The target was a minor capsid protein from a bacteriophage, or possibly one domain of it. Its binding site combined several strands with their neighbouring loops, offering a mixture of aromatic, polar and charged side chains. The structures and binding effects described here were all computed, and only experiments could confirm them.

Target sequence: MDDRPLRMVSKTETDQISRKLLVWLNQYEDKPANIAFEYLPSDQPGMALSTIQGAYKTKEYVRGAYQGQYQFKIIYRLQPSSNNDRLKADEILDAIGDWAVSRRPLPYLGDGKQATKITCNTRAAMFARYDDNTEDHQILMTMDYFSN

Starting binder, a 93-residue helical miniprotein: HFYNYYEYVRTLTRALRIIGEDAQRNGNRIPEHFRRAIRRFMRRVRRFMRALRRYLRRLRRGGPPPEEVNEALEEFEEEFLEIPDEFEEIEDH

A model of the two together, with the target as the first chain:
């Protein structure tokens, strides 16, 4: 067992960050579906924000202030009927990722928390295919933020 | 649109003050280039706040945003993109 104390942010605080990020991501207009939190429909196209790891502190300051990271992915579920559909799915996700990296202002996360940087860790790629010809494509991203 | 920038500027300004306070409390010297960066950032904050106030007056009277508001936003965004690296440099103390 690892004895080191974890610098994790609470689930409640992480969920608050997730809510603010979700609203901000949905400002992107050219998406095939609204982005849901941790949910993908089984029988139609959908998009989801999914956390890879809860928010955690990378540096602590006085009076409880800290710098943190929130690692997430954006998933696009679809039932492609051609290779063109698969390529377009990746183009759509890459466009969302590029928008998030360059979009200003970065999201305000509530309670004196401000995103300071968003980076795209991957390009879009398929990560799962199911027996019913449903495919999930994803990008992985990191949001750095400061909490006062 | 501009309300998001207001919270952004306010929150980052407070963050910079906390980082400086932490450095001084721990006896760390704040490098001169970081102090210069903070001063540049604060000048952009003041310019942005002036442009925002002028824009809000125009909204009450009805009218398009003035070009100077867009210019101030672009200058602020350029300055902001450099600030996260300055945070990291102070943390190494």
């Amino acid at each position: 067992m690892d004895d080191r104390p974890l610098r994790m942010v609470s689930k409640t605080e992480t969920d608050q960050i997730s809510r603010k990020l979700l609203v901000w991501l949905n400002q992107y207009e050219d998406k095939p579906a609204n982005i849901a939190f941790e949910y993908l429909p089984s029988d139609q196209p959908g998009m989801a924000l999914s956390t890879i790891q809860g928010a955690y502190k990378t540096k602590e300051y006085v009076r409880g202030a800290y710098q943190g990271q929130y690692q997430f992915k954006i998933i696009y579920r679809l039932q492609p009927s051609s290779n063109n559909d698969r390529l377009k799915a990746d183009e759509i996700l890459d466009a969302i990722g590029d928008w998030a990296v360059s979009r200003r202002p970065l999201p305000y996360l509530g309670d004196g928390k401000q995103a300071t940087k968003i980076t795209c860790n991957t390009r879009a790629a398929m990560f799962a295919r199911y027996d019913d010809n449903t495919e999930d494509h994803q990008i992985l991203m990191t949001m750095d933020y400061f909490s006062n | 649109h501009f309300y998001n920038y207001y919270e952004y500027v306010r929150t980052l300004t407070r963050a910079l003050r906390i980082i400086g306070e932490d450095a001084q409390r721990n006896g760390n010297r704040i490098p001169e280039h970081f102090r210069r960066a903070i001063r540049r950032f604060m000048r952009r904050v003041r310019r942005f706040m002036r442009a925002l106030r002028r824009y809000l007056r125009r909204l009450r009277r009805g009218g398009p945003p003035p070009e100077e508001v867009n210019e101030a936003l672009e200058e602020f965004e350029e300055e902001f993109l450099e600030i996260p690296d300055e945070f990291e440099e102070i943390e190494d103390h």

The binder's first helix ran from the target's R104 and P105, past Q114, F146 and N148, to Y61, V62 and R63. Its third helix added contacts with the target's R104, T116 and K59. Each candidate was compared with the template, meaning the best design up to that point. All mutations were in the binder.

The first candidate, A15W+I19T+E77Q+P84S, underperformed in silico and was dropped. In the template, A15 and I19 both lay against the target's F146, with I19 also reaching Y61, while E77 met R104 and P84 grazed T116. The candidate could not be placed reliably on the target. Tryptophan may have been too bulky for the alanine's space, and threonine too polar for an aromatic patch, but no single mutation could be blamed.

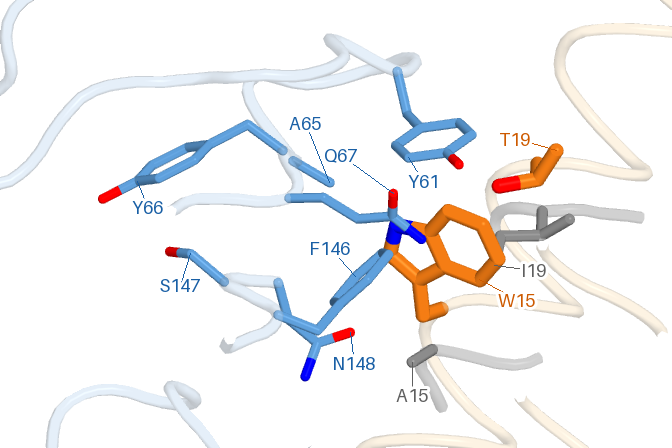
A15W and I19T, laid onto the earlier pose near the target's Y61, F146 and N148, with old side chains in gray, new ones in orange and target residues in blue. In every panel, a dashed line is a polar contact in that particular model; the discussion ignores those that don't recur across predictions.

With E7Q, computed binding went up, and this candidate became the template. The glutamate, in the first helix, had made no lasting contact, whereas the glutamine rested against the target's Y108. A neutral amide probably tolerated the aromatic ring better than a carboxylate, which is costly to strip of water. The binder's L12 and D22 also gained contacts with T116 and V62, respectively.

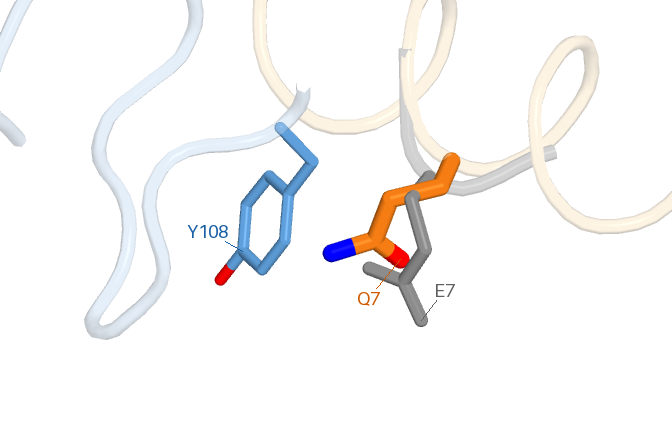
E7Q beside the target's Y108.

Y5L was expected to be a much weaker binder and was discarded. The tyrosine had leaned on the target's R104 and P105 and hydrogen-bonded to the R104 backbone. Leucine offers neither a flat ring nor a hydroxyl, which may explain why no dependable binding geometry emerged.

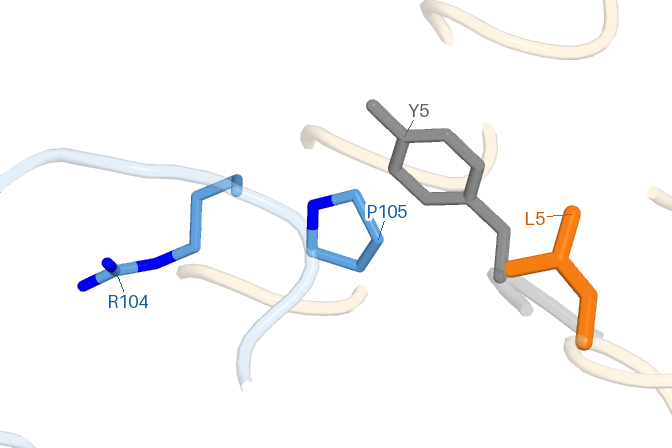
Y5L with the target's R104 and P105.

The modelled interface improved with L81S, which was carried forward. This third-helix leucine had only brushed the target's T116, and the serine made no persistent contact. Elsewhere, the binder's E88 reached K59, L12 left T116, and R25 moved away from the like-charged R63. Relief of that repulsion could have helped, although any benefit appeared indirect.

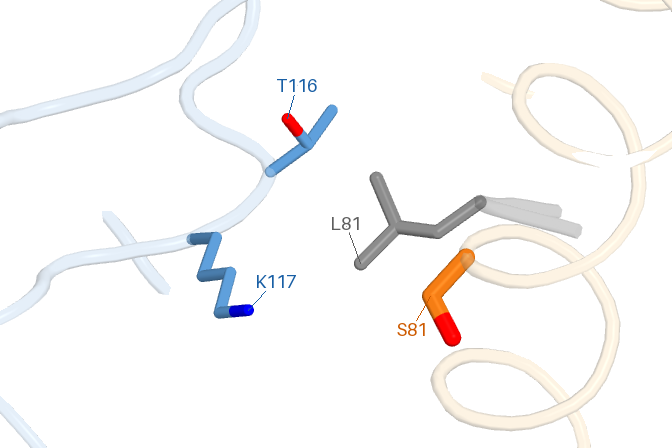
L81S near the target's T116 and K117.

Computed binding fell sharply with P84Q, so the template stood. The proline had been in only marginal contact with the target's Y61 and Q67, yet the glutamine version had no credible docking arrangement. Such light contacts did not explain the loss. Proline tends to bend a helix, and this template may have relied on that shape.

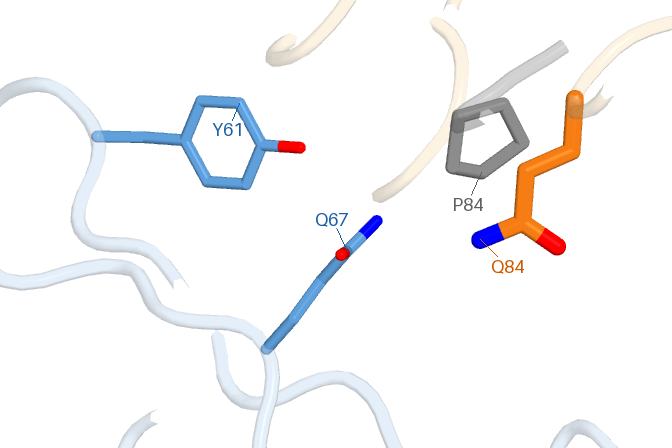
P84Q near the target's Y61 and Q67.

Y8Q+E91M outperformed the template in silico and replaced it. Y8 had lain against the target's P105 and Q114, while Q8 met Y108 and Q114 and hydrogen-bonded to the latter, a natural pairing of amides. In the third helix, E91 gave up a salt bridge with K59, and M91 settled against Q67. The whole binder shifted, bringing its N4 to Y108 and its T11 to G112 and K113, while its Y5 left P105. The gain could not be divided between the mutations.

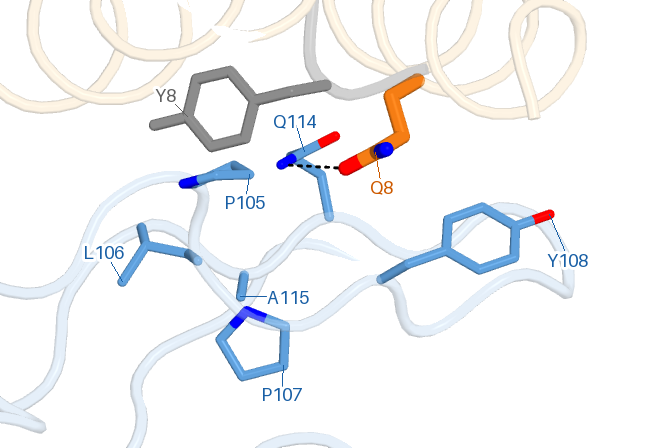
Y8Q among the target's P105, Y108 and Q114.

N4E+L12M+N26R+P84Q was expected to be a stronger binder and became the next template. E4 and M12 kept their predecessors' contacts with the target's Y108 and Q114, and R26 just reached E60. Proline 84 had by now been skimming L106 and the strand from Q114 to T116. Its replacement, Q84, lay against L106 and hydrogen-bonded to its backbone, which a proline side chain cannot do. The binder's F87 also gained Q114, M91 gained F146, and Q7 gained D111. The shifted pose may have given glutamine a partner it lacked when P84Q was tried alone, though the accompanying mutations could also have been responsible.

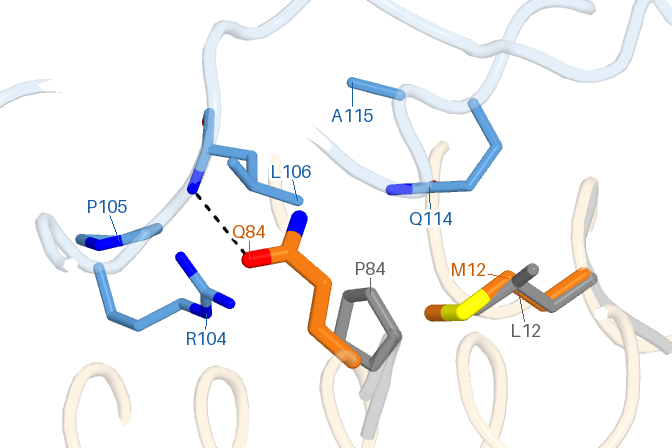
P84Q and L12M near the target's P105, L106 and Q114.

With F41L, the modelled interface deteriorated badly, and the mutation was rejected. Neither side chain at this second-helix position made steady contact with the target. Nevertheless, the binder moved, and its Q7, I19 and E88 lost their respective contacts with D111, Y61 and T116. The phenylalanine plausibly braced the helices from within, in a way the smaller leucine could not.

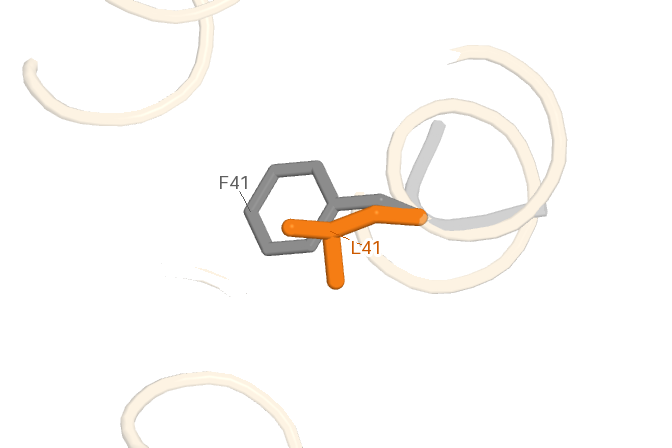
F41L, with the old binder laid onto the new pose and no target residue close enough to be drawn.

E4D+R14E left computed binding essentially unchanged and was not adopted. The shorter D4 still met the target's Y108. E14 kept the arginine's contact with N148 and added a salt bridge to R63, while Q7 lost D111. Exposed salt bridges often gain little over contact with water, although opposing effects of the mutations could also have cancelled.

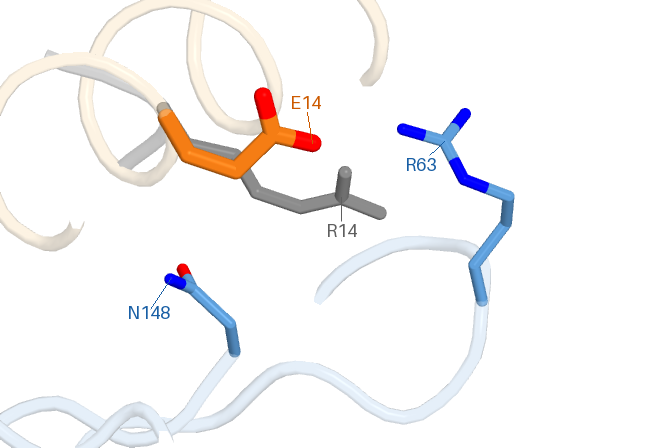
R14E with the target's R63 and N148.

Y3N+Q8N underperformed in silico and was set aside. Position 3 made no lasting target contact with either side chain. N8 still touched the target's Y108 and Q114 but lacked the hydrogen bond to Q114, presumably because asparagine is one carbon shorter. That was a plausible cost, but it could not be separated from the loss of the tyrosine.

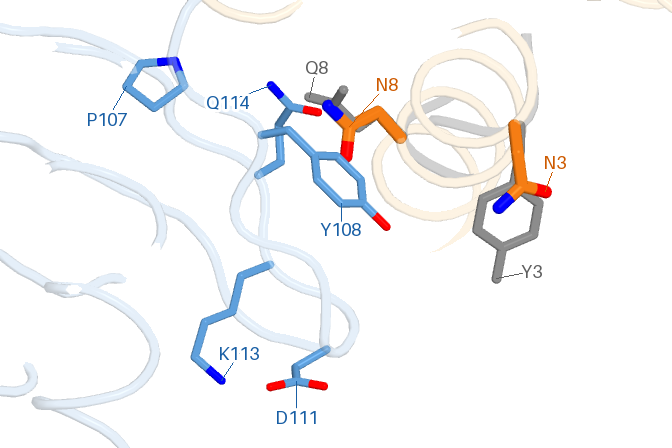
Q8N and Y3N near the target's Y108 and Q114.

Computed binding dropped steeply for Y3N+T11S+F80L+Q84W, which was also discarded. N3 again had no steady partner. S11 traded the threonine's contacts with the target's G112 and K113 for a hydrogen bond to Q114, and L80 lost the phenylalanine's contact with P105. W84 spread across R104, L106, A115 and T116 but forfeited the hydrogen bond to the L106 backbone. The binder's E4 and Q8 both left Y108. Broader coverage by tryptophan did not rescue the combination, and the individual costs remained unknown.

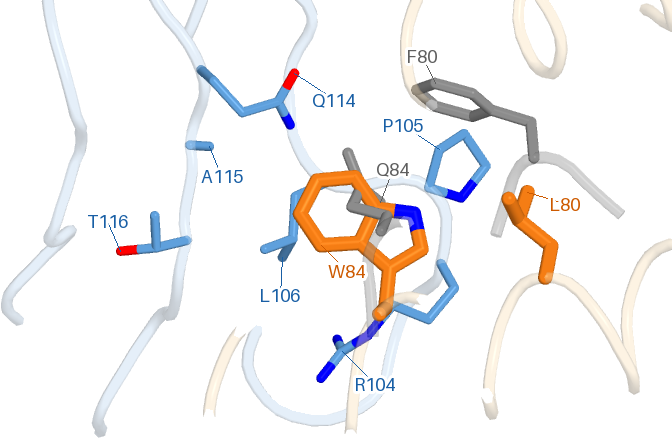
Q84W and F80L near the target's R104, P105, L106 and T116.

Y3I alone was expected to weaken binding, so the tyrosine stayed. Neither residue held a contact with the target, and the loss of the binder's Q7 contact with D111 offered little explanation, having also occurred with the neutral E4D+R14E. The tyrosine may have supported the binder's own structure, in which case its removal could also have hurt both candidates carrying Y3N.

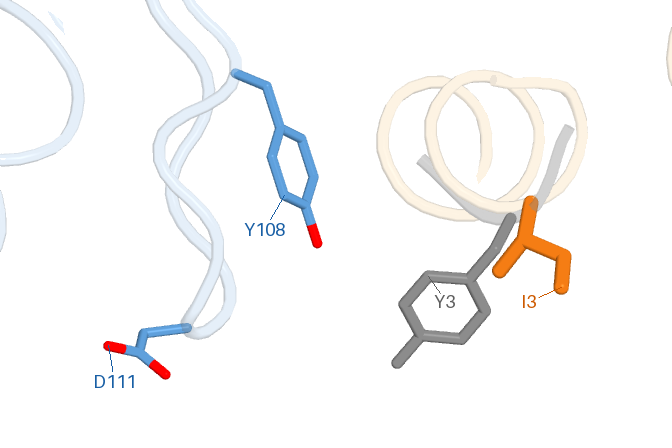
Y3I with the target's Y108 and D111.

E88V improved the modelled interface and was kept. The third-helix glutamate had lain against the target's T116 and K117, and valine retained only T116. A compact nonpolar group probably suited the threonine's methyl without bringing a charge into the interface. Along the first helix, T11 and A15 gained backbone hydrogen bonds to the target's N148, and I18 gained a contact with it. The improvement came despite losing the contact between Q7 and D111 and a salt bridge between the binder's D92 and K117.

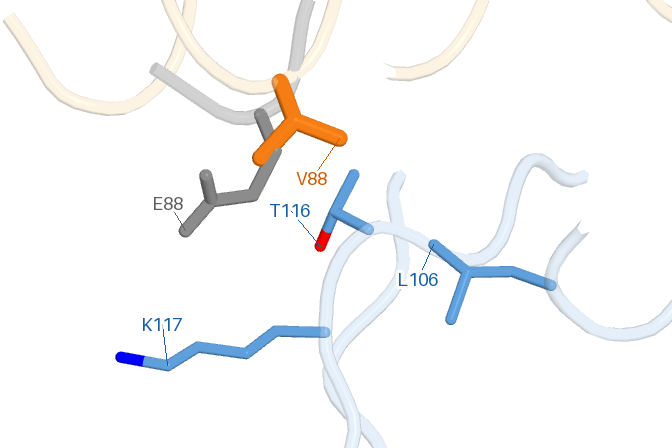
E88V beside the target's L106, T116 and K117.

R14Q+N70R performed about as well as the template in silico and was not taken forward. Q14 touched the target's N148 just as arginine had, and position 70, in the third helix, stayed out of contact. Together with the earlier glutamate, this suggested that charge at position 14 mattered little.

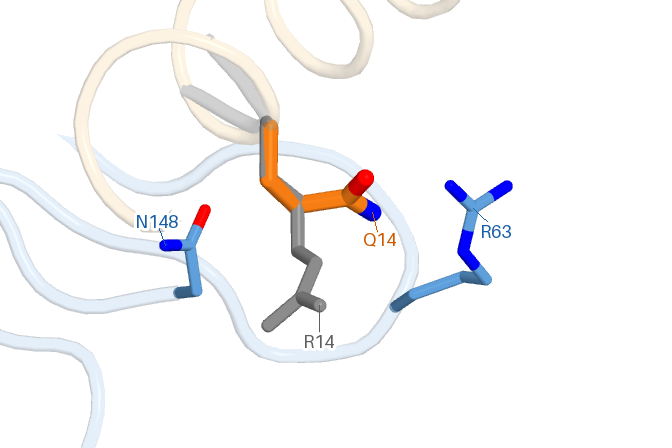
R14Q near the target's R63 and N148.

Computed binding hardly moved with R25I, and the template was retained. The arginine, late in the first helix, had rested against the target's V62, which isoleucine only grazed. The more hydrophobic side chain was perhaps too short to take advantage of the valine.

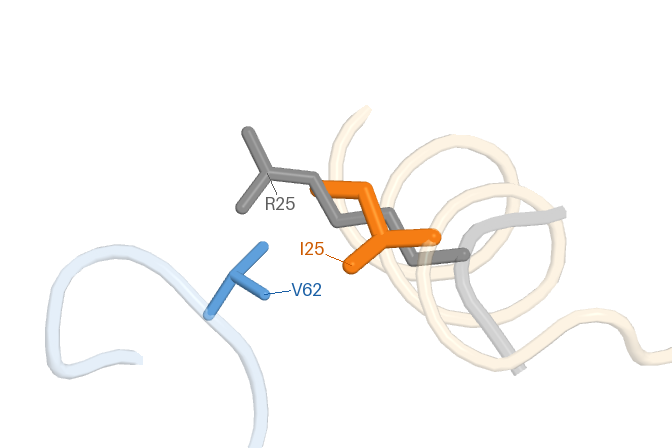
R25I beside the target's V62.

The best design was therefore the template established by E88V, carrying N4E+E7Q+Y8Q+L12M+N26R+L81S+P84Q+E88V+E91M. It far outperformed the starting binder in silico, and its interface was predicted with confidence.

Final sequence: HFYEYYQQVRTMTRALRIIGEDAQRRGNRIPEHFRRAIRRFMRRVRRFMRALRRYLRRLRRGGPPPEEVNEALEEFEEEFSEIQDEFVEIMDH

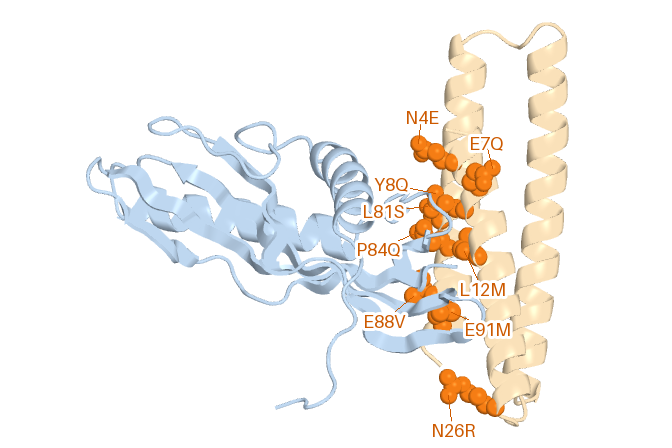
The final complex, with the target in pale blue, the binder in pale orange and side chains that differ from the start as orange spheres.

For this target, the predictions favored a first helix spanning the site from Y108 to R63, with the third helix alongside it. The first helix carried a glutamine at 8, long enough to hydrogen-bond to the target's Q114, with M12 beside it. Threonine at 11 and a small alanine at 15 accompanied backbone hydrogen bonds to N148, while nonpolar I18 and I19 covered A65, Y61 and F146. At the far end, the binder's acidic E21 paired with R63, and D22 bonded to the V62 backbone. Several of these preferences rested on modelled contacts or combined mutations rather than isolated tests.

On the third helix, the favored design placed F80 against the target's P105, a glutamine at 84 against the L106 backbone, and an acidic D85 opposite R104. Nonpolar F87 and V88 met T116, and M91 met F146. Single mutations supported neutral glutamine at 7, serine at 81 and valine at 88, whereas positions 14 and 25 appeared tolerant. The predictions argued against replacing the binder's aromatic Y3, Y5 or F41 with aliphatic residues, even where the ring made no target contact. More tentatively, they disfavored shortening Q8 or introducing tryptophan at 15 or 84, and glutamine at 84 was favored only in a design where it reached the target's L106.